# Shaping a minibinder against a glyoxalase

The target is a glyoxalase from Hyphomicrobiales, or possibly one domain of it: MHLDHVNIHAYDLTAARNFLMGLLGVKVGWRPSFGVPGDWLYLDSRAVIHTWLKTGERGLGWVDHIAFGPCGDPDKKRGESQRQGYTFTEAGLIDTNITQFFVYGPEGMKIELQCERTIDHAR

The starting design is a minibinder of 69 residues: MRFFLRVYDGDTLLHEIDKTGYRVDSKEPVMLDGRRLYEVIATDEYGQEMTTYVFINNPNIRFEFVDEN

The predicted pose of the binder on its target:
């Protein structure tokens, strides 16, 4: 398991993208078909920054959440989260076989866990 | 238009869960292994389901759904 990405909400996606590309050398790449404007910004082969159009006035500033993965079997993660009594969501990540959990912690903490079943042992 | 599930401990906002684009299908109180929770099931226009679990860890936990124009 490793830090997968930071999710950023911005009112001006073009300004955010241009700043991050200029500062960090990240590049726009493939992004699942979410139906909401945004970019996945890649450093080498990894989409380390995900941007999302910000609407409305409230939130935890420009950082929405941090994400970790791979987090193992989704049924196991659900059971662990239920046993701990966390407030959390569970949904499929569009265009992937990933099950996405958002776990809500103290002081507005929001953590994404990306889980997927081991599909194949051919390695 | 934005649509949220907000979870409170009394008057203190603990969590805000964005449900924009989802329609709430169920918000039933349930018991899981002796624990009280609300299981909120919502579906978007493409049939994608999001399930939210809100545990009633103390008697002051409440939630509301909020539309923002």
């Amino acid at each position: 398991m490793h830090l997968d990405h930071v999710n950023i909400h911005a009112y001006d996606l073009t300004a955010a993208r241009n700043f991050l590309m200029g500062l960090l050398g990240v590049k726009v790449g493939w992004r699942p078909s979410f139906g909401v404007p945004g970019d996945w910004l890649y450093l080498d082969s990894r989409a380390v920054i995900h941007t999302w159009l910000k609407t409305g006035e409230r939130g935890l500033g420009w950082v929405d959440h941090i994400a970790f993965g791979p987090c193992g079997d989704p049924d196991k993660k659900r059971g662990e989260s239920q046993r701990q009594g966390y407030t959390f969501t569970e949904a499929g990540l569009i265009d992937t076989n990933i099950t996405q959990f958002f776990v809500y912690g103290p002081e507005g903490m929001k953590i994404e866990l990306q889980c997927e079943r081991t599909i194949d042992h051919a390695r | 238009m934005r649509f949220f599930l907000r979870v409170y401990d009394g008057d203190t906002l603990l969590h805000e869960i964005d449900k924009t684009g989802y329609r709430v299908d169920s918000k039933e109180p349930v018991m899981l292994d002796g624990r009280r929770l609300y299981e909120v099931i919502a579906t978007d226009e493409y049939g994608q389901e999001m399930t939210t679990y809100v545990f009633i860890n103390n008697p002051n936990i409440r939630f509301e759904f909020v539309d923002e124009n």

The site centres on a target strand running from T87 to A91. Before it come a helix, R78 to Q84, and a short loop, G85 and Y86. The target's Y104 lies nearby on another strand.

The binder lays its sixth strand along the site, with T51 and Y53 making backbone hydrogen bonds to the target's E90 and F88. The binder's L32 and R35 meet the helix, F55 and N57 meet the loop, and H15 and I17 rest against the target's Y104.

All structures and binding outcomes here are computed predictions, not laboratory measurements. Each mutant is made from the best design so far and compared with it.

## The paired strand and its neighbours

Q: The first mutant is R35→K/M50→I/Y53→S. On the binder's fifth strand, R35 hydrogen-bonds to the backbone of target Q82 and R83. On the sixth, M50 lies against target T89 and A91, and Y53 against F88. What do the swaps do?

A: Predicted affinity falls sharply, and the binder can no longer be placed reliably. Losing the tyrosine ring may matter, but this mutant cannot separate the three swaps.

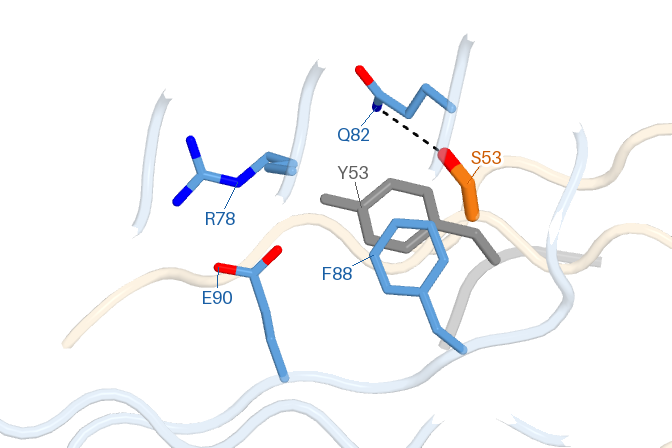
Y53→S, with the old side chain in gray, the new one in orange, and target residues R78, Q82, F88 and E90 in blue. Each close-up shows one of several predicted models, with close polar atoms joined by dashes; only those that persist from model to model count as bonds in the text.

Q: What about R2→K/E16→F/E49→W, on the first, second and sixth strands? R2 only grazes target T55, as E16 does target Y104 and E49 does target E90 and A91.

A: The predicted effect is negative, and the binding position becomes uncertain. Such light original contacts do not explain the loss.

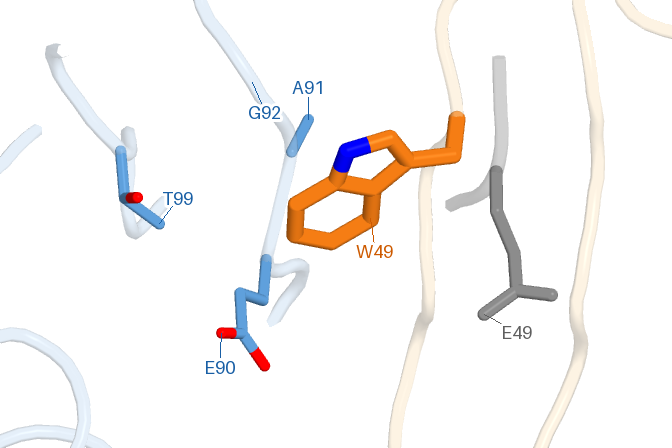
E49→W beside target residues E90, A91, G92 and T99.

Q: Y53 meets the target's F88 through both backbone and side chain. How does Y53→N fare alone?

A: There is a large fall in predicted affinity, with no dependable bound structure. Asparagine has the same backbone groups to offer, so the likely loss is the broad ring against the target's phenylalanine.

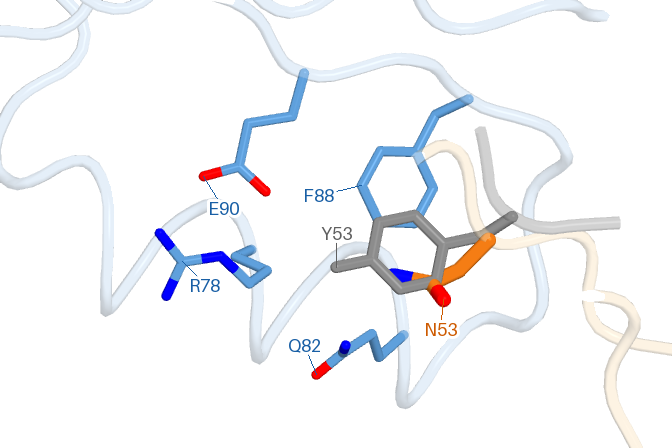
Y53→N, overlaid on the earlier design's pose, with target R78, Q82, F88 and E90.

Q: T51→K/Y53→N/F55→H changes the residues paired with target E90 and F88, plus a phenylalanine resting on target Q82 and G85. What follows?

A: Predicted affinity falls steeply, and no convincing complex emerges. Y53→N does comparable harm alone, so all we learn about its companions is that they do not rescue it.

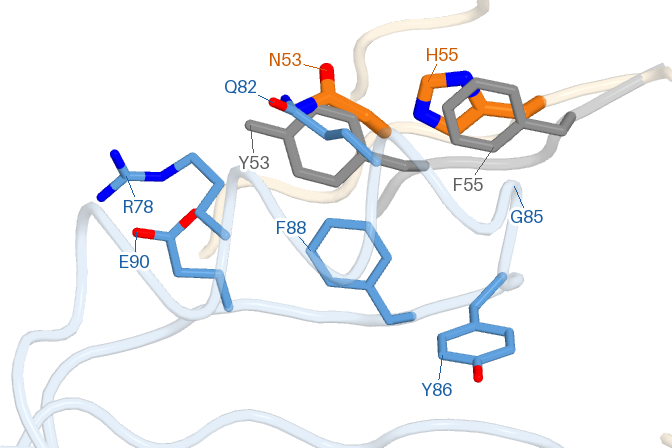
F55→H and Y53→N, overlaid on the earlier pose, with target R78, Q82, G85, Y86, F88 and E90.

Q: Y53→L puts a branched hydrophobic side chain where the ring meets target F88. How does it compare?

A: The predicted effect is strongly negative, and the binder's placement is unresolved. Hydrophobicity alone seems insufficient here, and tyrosine's flat shape or reach may be what counts.

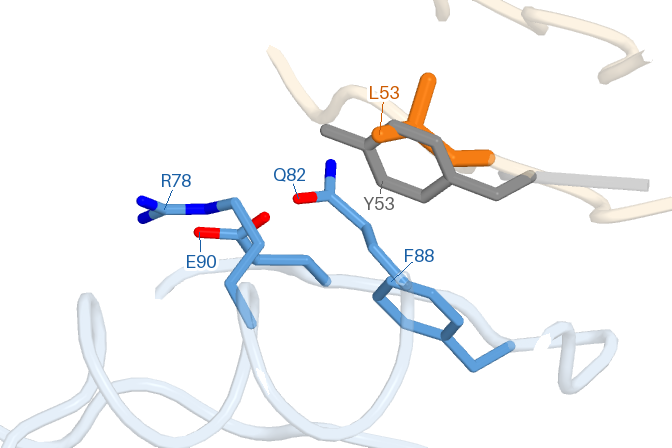
Y53→L, overlaid on the earlier pose, with target R78, Q82, F88 and E90.

## The flanks of the strand and the target's loop

Q: On the second strand, H15 sits against target T87 and Y104, and E16 brushes Y104. Over on the sixth, E49 skims target E90 and A91. What does H15→R/E16→P/E49→L do?

A: Predicted affinity falls a long way, leaving no trustworthy arrangement to inspect. Proline lacks a backbone NH and may disturb the second strand, though losing the histidine could matter too.

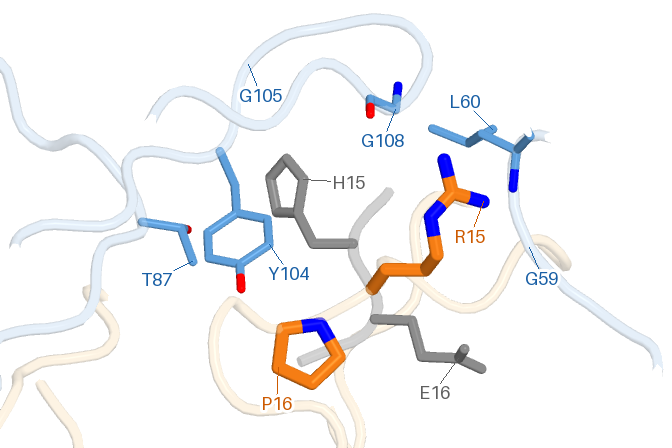
H15→R and E16→P, overlaid on the earlier pose, with target residues including T87, Y104 and G105.

Q: Next is M50→E/F55→P/D67→E. M50 touches target T89 and A91, F55 touches target Q82 and G85, and D67, on the seventh strand, has no lasting contact. What is the result?

A: Predicted affinity rises, and all three swaps are carried forward. P55 lies against target G85, Y86 and T87, while E50 still meets T89. The binder's T52 gains a hydrogen bond to target T89, and H15 reaches target G105. In exchange, I17 leaves target T89 and R35 loses its bond to the target's Q82 backbone. Proline's compact ring may suit the loop, but no swap is tested alone.

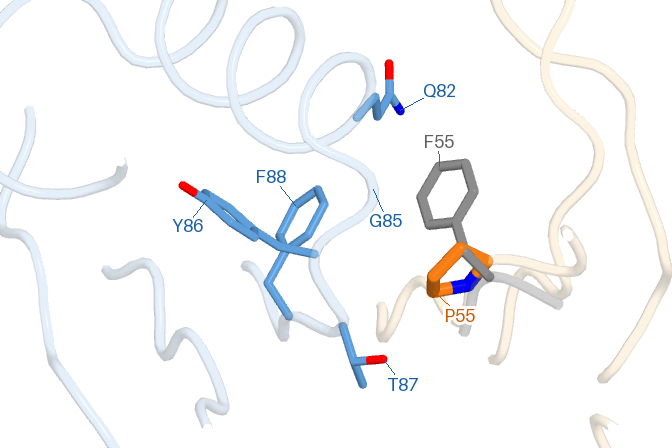
F55→P with target Q82, G85, Y86, T87 and F88.

## The target's helix and the strand beside it

Q: D33 sits in a binder loop and makes no consistent contact with the target. What happens with D33→A?

A: The predicted effect is positive, and the swap is kept. A33 settles against Q82 and R83 on the target's helix, and the binder's R35 now also touches target G85. A methyl group probably fits here more easily than a carboxylate, which is costly to strip of water.

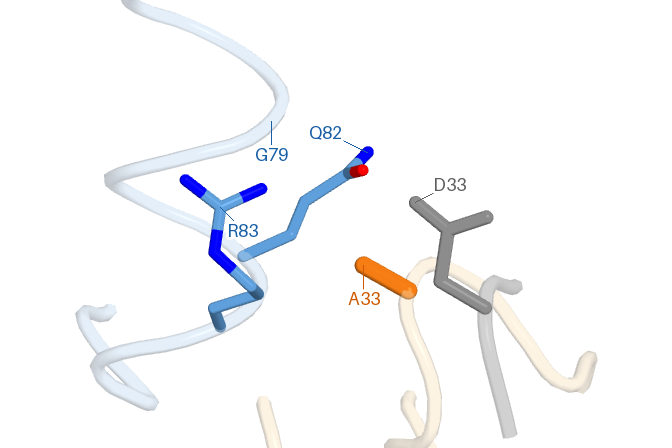
D33→A with target G79, Q82 and R83.

Q: A33→I enlarges the side chain that now meets target Q82 and R83. Which way does the prediction move?

A: Predicted affinity falls. I33 keeps those neighbours and adds target G79, but the binder's R35 no longer rests against R83. The branched side chain may crowd this corner, a reminder that an added contact need not mean a better fit.

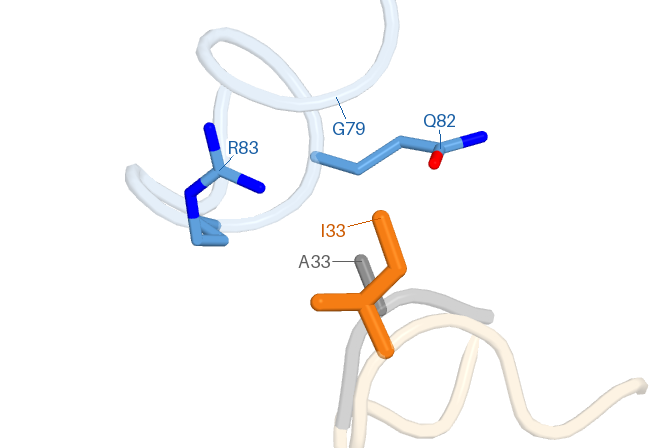
A33→I with target G79, Q82 and R83.

Q: How does L14→S/E50→T/Y53→E fare? L14, on the second strand, has no regular target partner, while E50 touches target T89 and Y53 pairs with target F88.

A: The predicted effect is large and negative, with no clear docking position. A charge in place of the ring is the likeliest cause, given the single swaps at 53, although the other changes may contribute.

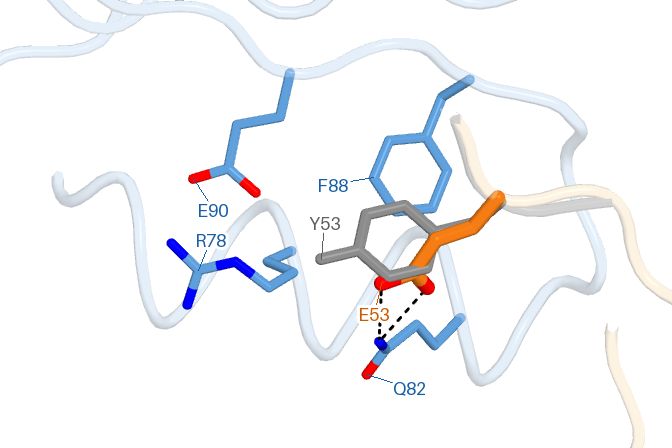
Y53→E with target R78, Q82, F88 and E90.

Q: R35→D/E50→K/Y53→L reverses two charges and replaces the ring on target F88. R35 contacts the target around R83 and G85, including backbone hydrogen bonding, and E50 lies on target T89. What comes of it?

A: Predicted affinity falls heavily, and the complex is poorly defined. Aspartate cannot donate hydrogen bonds to backbone carbonyls as arginine can, but Y53→L could account for the fall by itself.

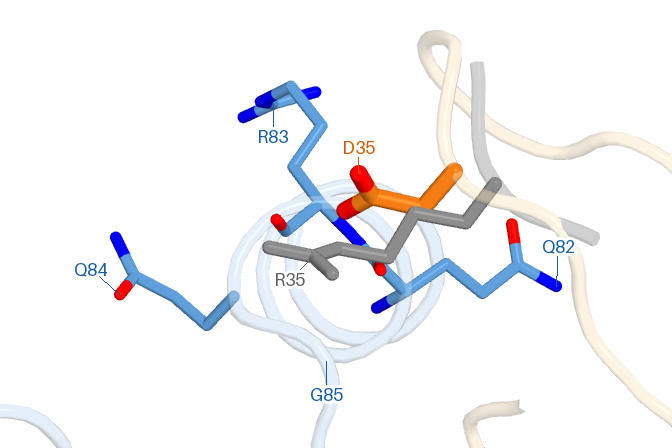
R35→D, overlaid on the earlier pose, with target Q82, R83, Q84 and G85.

Q: And A33→E/T51→R/Y53→L? A33 touches target Q82 and R83, while T51 and Y53 pair with target E90 and F88.

A: Predicted affinity falls sharply, though this time there is a structure to read. The backbone pairing survives, and L53 touches target Q82 and F88. However, E33 loses hold of the helix, and R51 brings its positive charge close to the target's R78. The binder's V54 gains contact with target T87, but L32 leaves target Q82, R35 leaves target G85, and T52 loses its bond to target T89. Charge repulsion and loosened packing plausibly add to the cost of losing tyrosine.

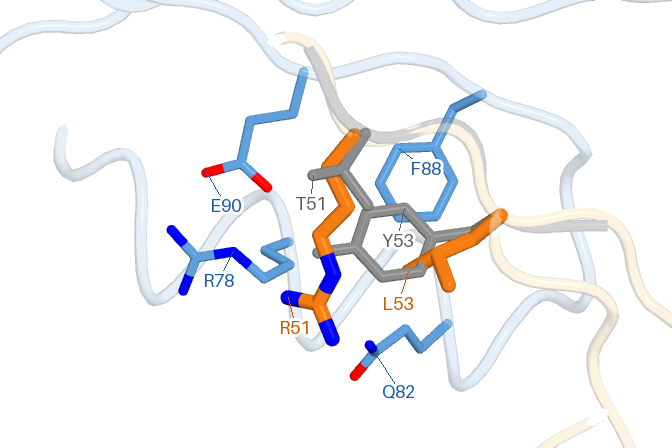
Y53→L and T51→R with target R78, Q82, F88 and E90.

Q: M1, at the start of the binder, and F4, on its first strand, have no stable target contacts. L37, on the fifth strand, just reaches target Q82. What does M1→Q/F4→L/L37→Y bring?

A: Predicted affinity rises, making this the best design so far. Y37 lies against target Q82 and hydrogen-bonds to the backbone of Q82 and Y86, while Q1 and L4 stay out of the interface. Tyrosine is the likely contributor, since its ring carries a hydroxyl out to the end of the helix, but effects of the other swaps on the fold cannot be excluded.

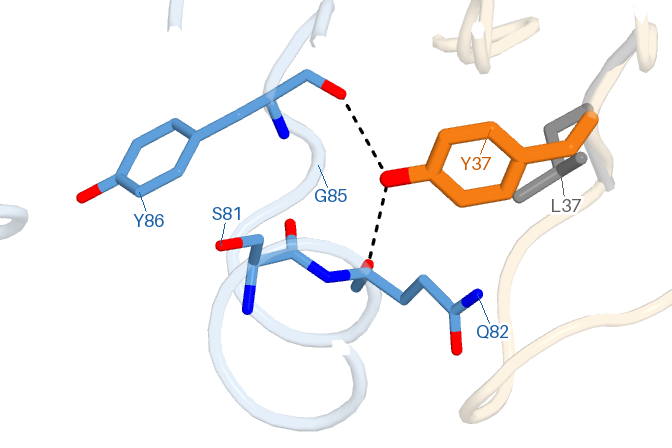
L37→Y with target S81, Q82, G85 and Y86.

## Around the target's T89 and Q82

Q: T52 hydrogen-bonds to target T89, Y53 pairs with target F88, and N57, in a loop, now only brushes target G85. What is the effect of T52→Y/Y53→I/N57→R?

A: The predicted effect is strongly negative, and the binder finds no reliable position. Changing adjacent residues in the paired strand probably spoils its fit, though the blame cannot be divided.

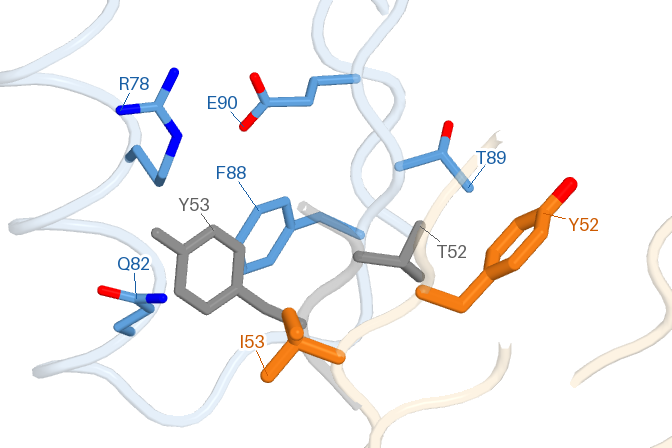
Y53→I and T52→Y with target R78, Q82, F88, T89 and E90.

Q: T52→R changes only the hydrogen-bonding partner of target T89. How does it do?

A: Predicted affinity falls steeply even with Y53 intact, and the bound arrangement is uncertain. A long, charged side chain may be hard to accommodate where a short threonine meets the target strand.

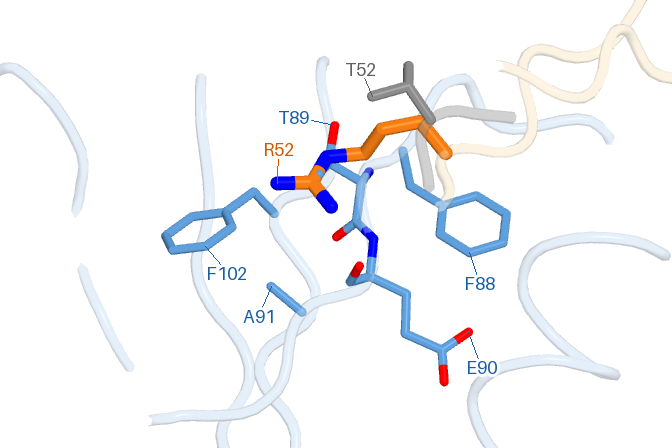
T52→R, overlaid on the earlier pose, with target F88, T89, E90, A91 and F102.

Q: H15→A/L32→N/Y53→E spans the interface. H15 touches target T87 and Y104, L32 on the fourth strand touches target Q82, and Y53 lies on target F88. What happens?

A: A large fall in predicted affinity follows, without a credible complex. All three swaps remove packing surface, but the loss of Y53 may be enough, so this says little about H15 or L32 individually.

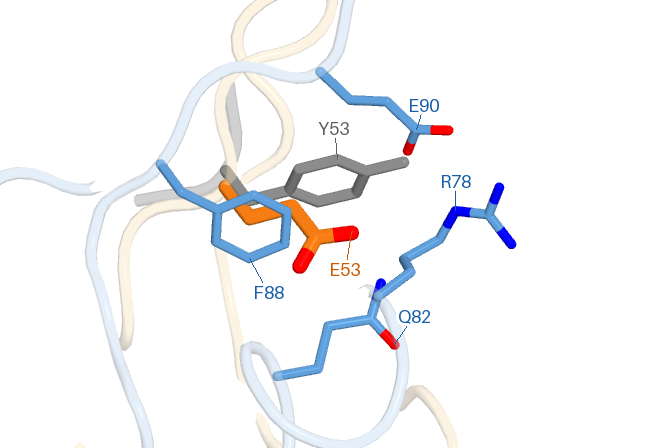
Y53→E, overlaid on the earlier pose, with target R78, Q82, F88 and E90.

Q: What if L32, resting against target Q82, is changed alone by L32→T?

A: The predicted effect is negative. T32 still touches Q82, so the contacts offer no clear explanation. The shorter, more polar threonine may cover the glutamine less well.

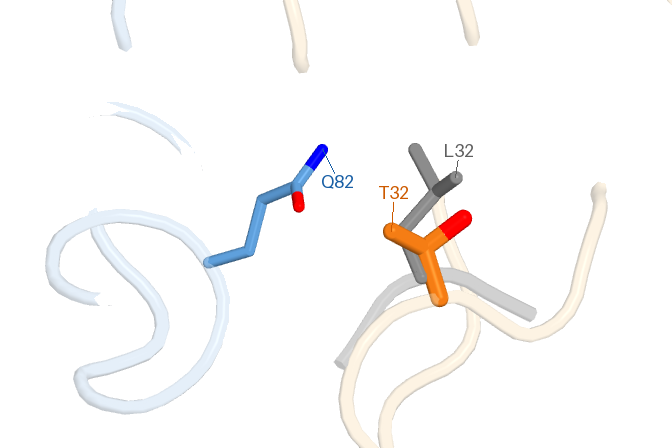
L32→T beside target Q82, with the old binder overlaid on the new pose.

Q: T52→M replaces the threonine bonded to target T89 with a flexible, nonpolar residue. Where does that leave the design?

A: Predicted affinity falls. M52 touches T89 without the hydrogen bond, while the binder's H15 gains a bond to target T87 and contact with G105. Those gains apparently do not make up for threonine's hydroxyl and compact shape.

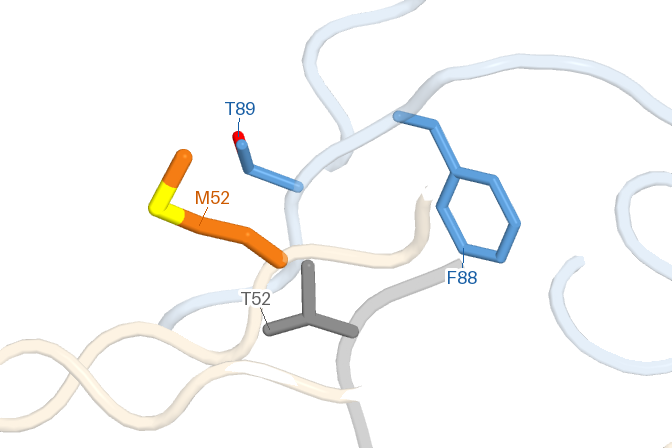
T52→M with target F88 and T89.

## The whole interface

The best design overall carries M1→Q/F4→L/D33→A/L37→Y/M50→E/F55→P/D67→E. Its predicted affinity is far above that of the starting design, and its interface is modelled with confidence.

Its sequence is: QRFLLRVYDGDTLLHEIDKTGYRVDSKEPVMLAGRRYYEVIATDEYGQEETTYVPINNPNIRFEFVEEN

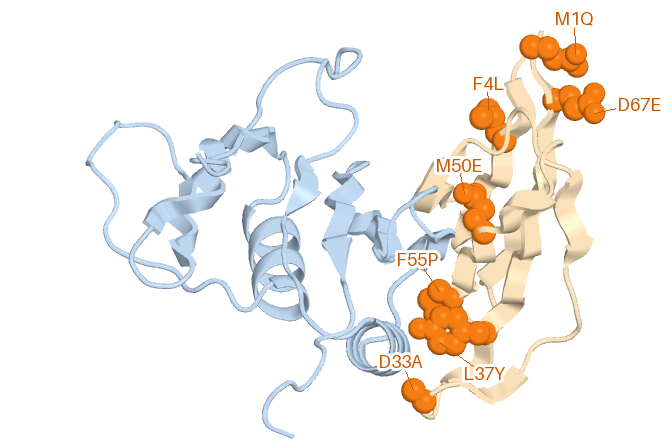
The final complex, with the target in pale blue, the binder in pale orange and side chains that differ from the start as orange spheres.

The predictions favor a binder strand that pairs with the target's F88 and E90 through positions 53 and 51, with particular side chains along it. Tyrosine at 53, lying against target F88, does far better than asparagine or leucine, although other aromatic residues are untested. At 52, they favor a small threonine that can hydrogen-bond to target T89.

Against the target's helix, the preferred residues are leucine at 32 and a small alanine at 33. The best design also uses R35 and Y37 to bond to the target's backbone, P55 to fit against its loop, E50 to cover its T89 and A91, and H15 and I17 to meet its Y104. Support for these is less direct, since it comes from combined swaps or modelled contacts alone.

The predictions argue against giving up the ring at 53, placing long side chains at 52, using aspartate or bulky isoleucine at 33, and shortening L32 to threonine. More tentatively, they discourage a positive charge at 51, close to the target's R78.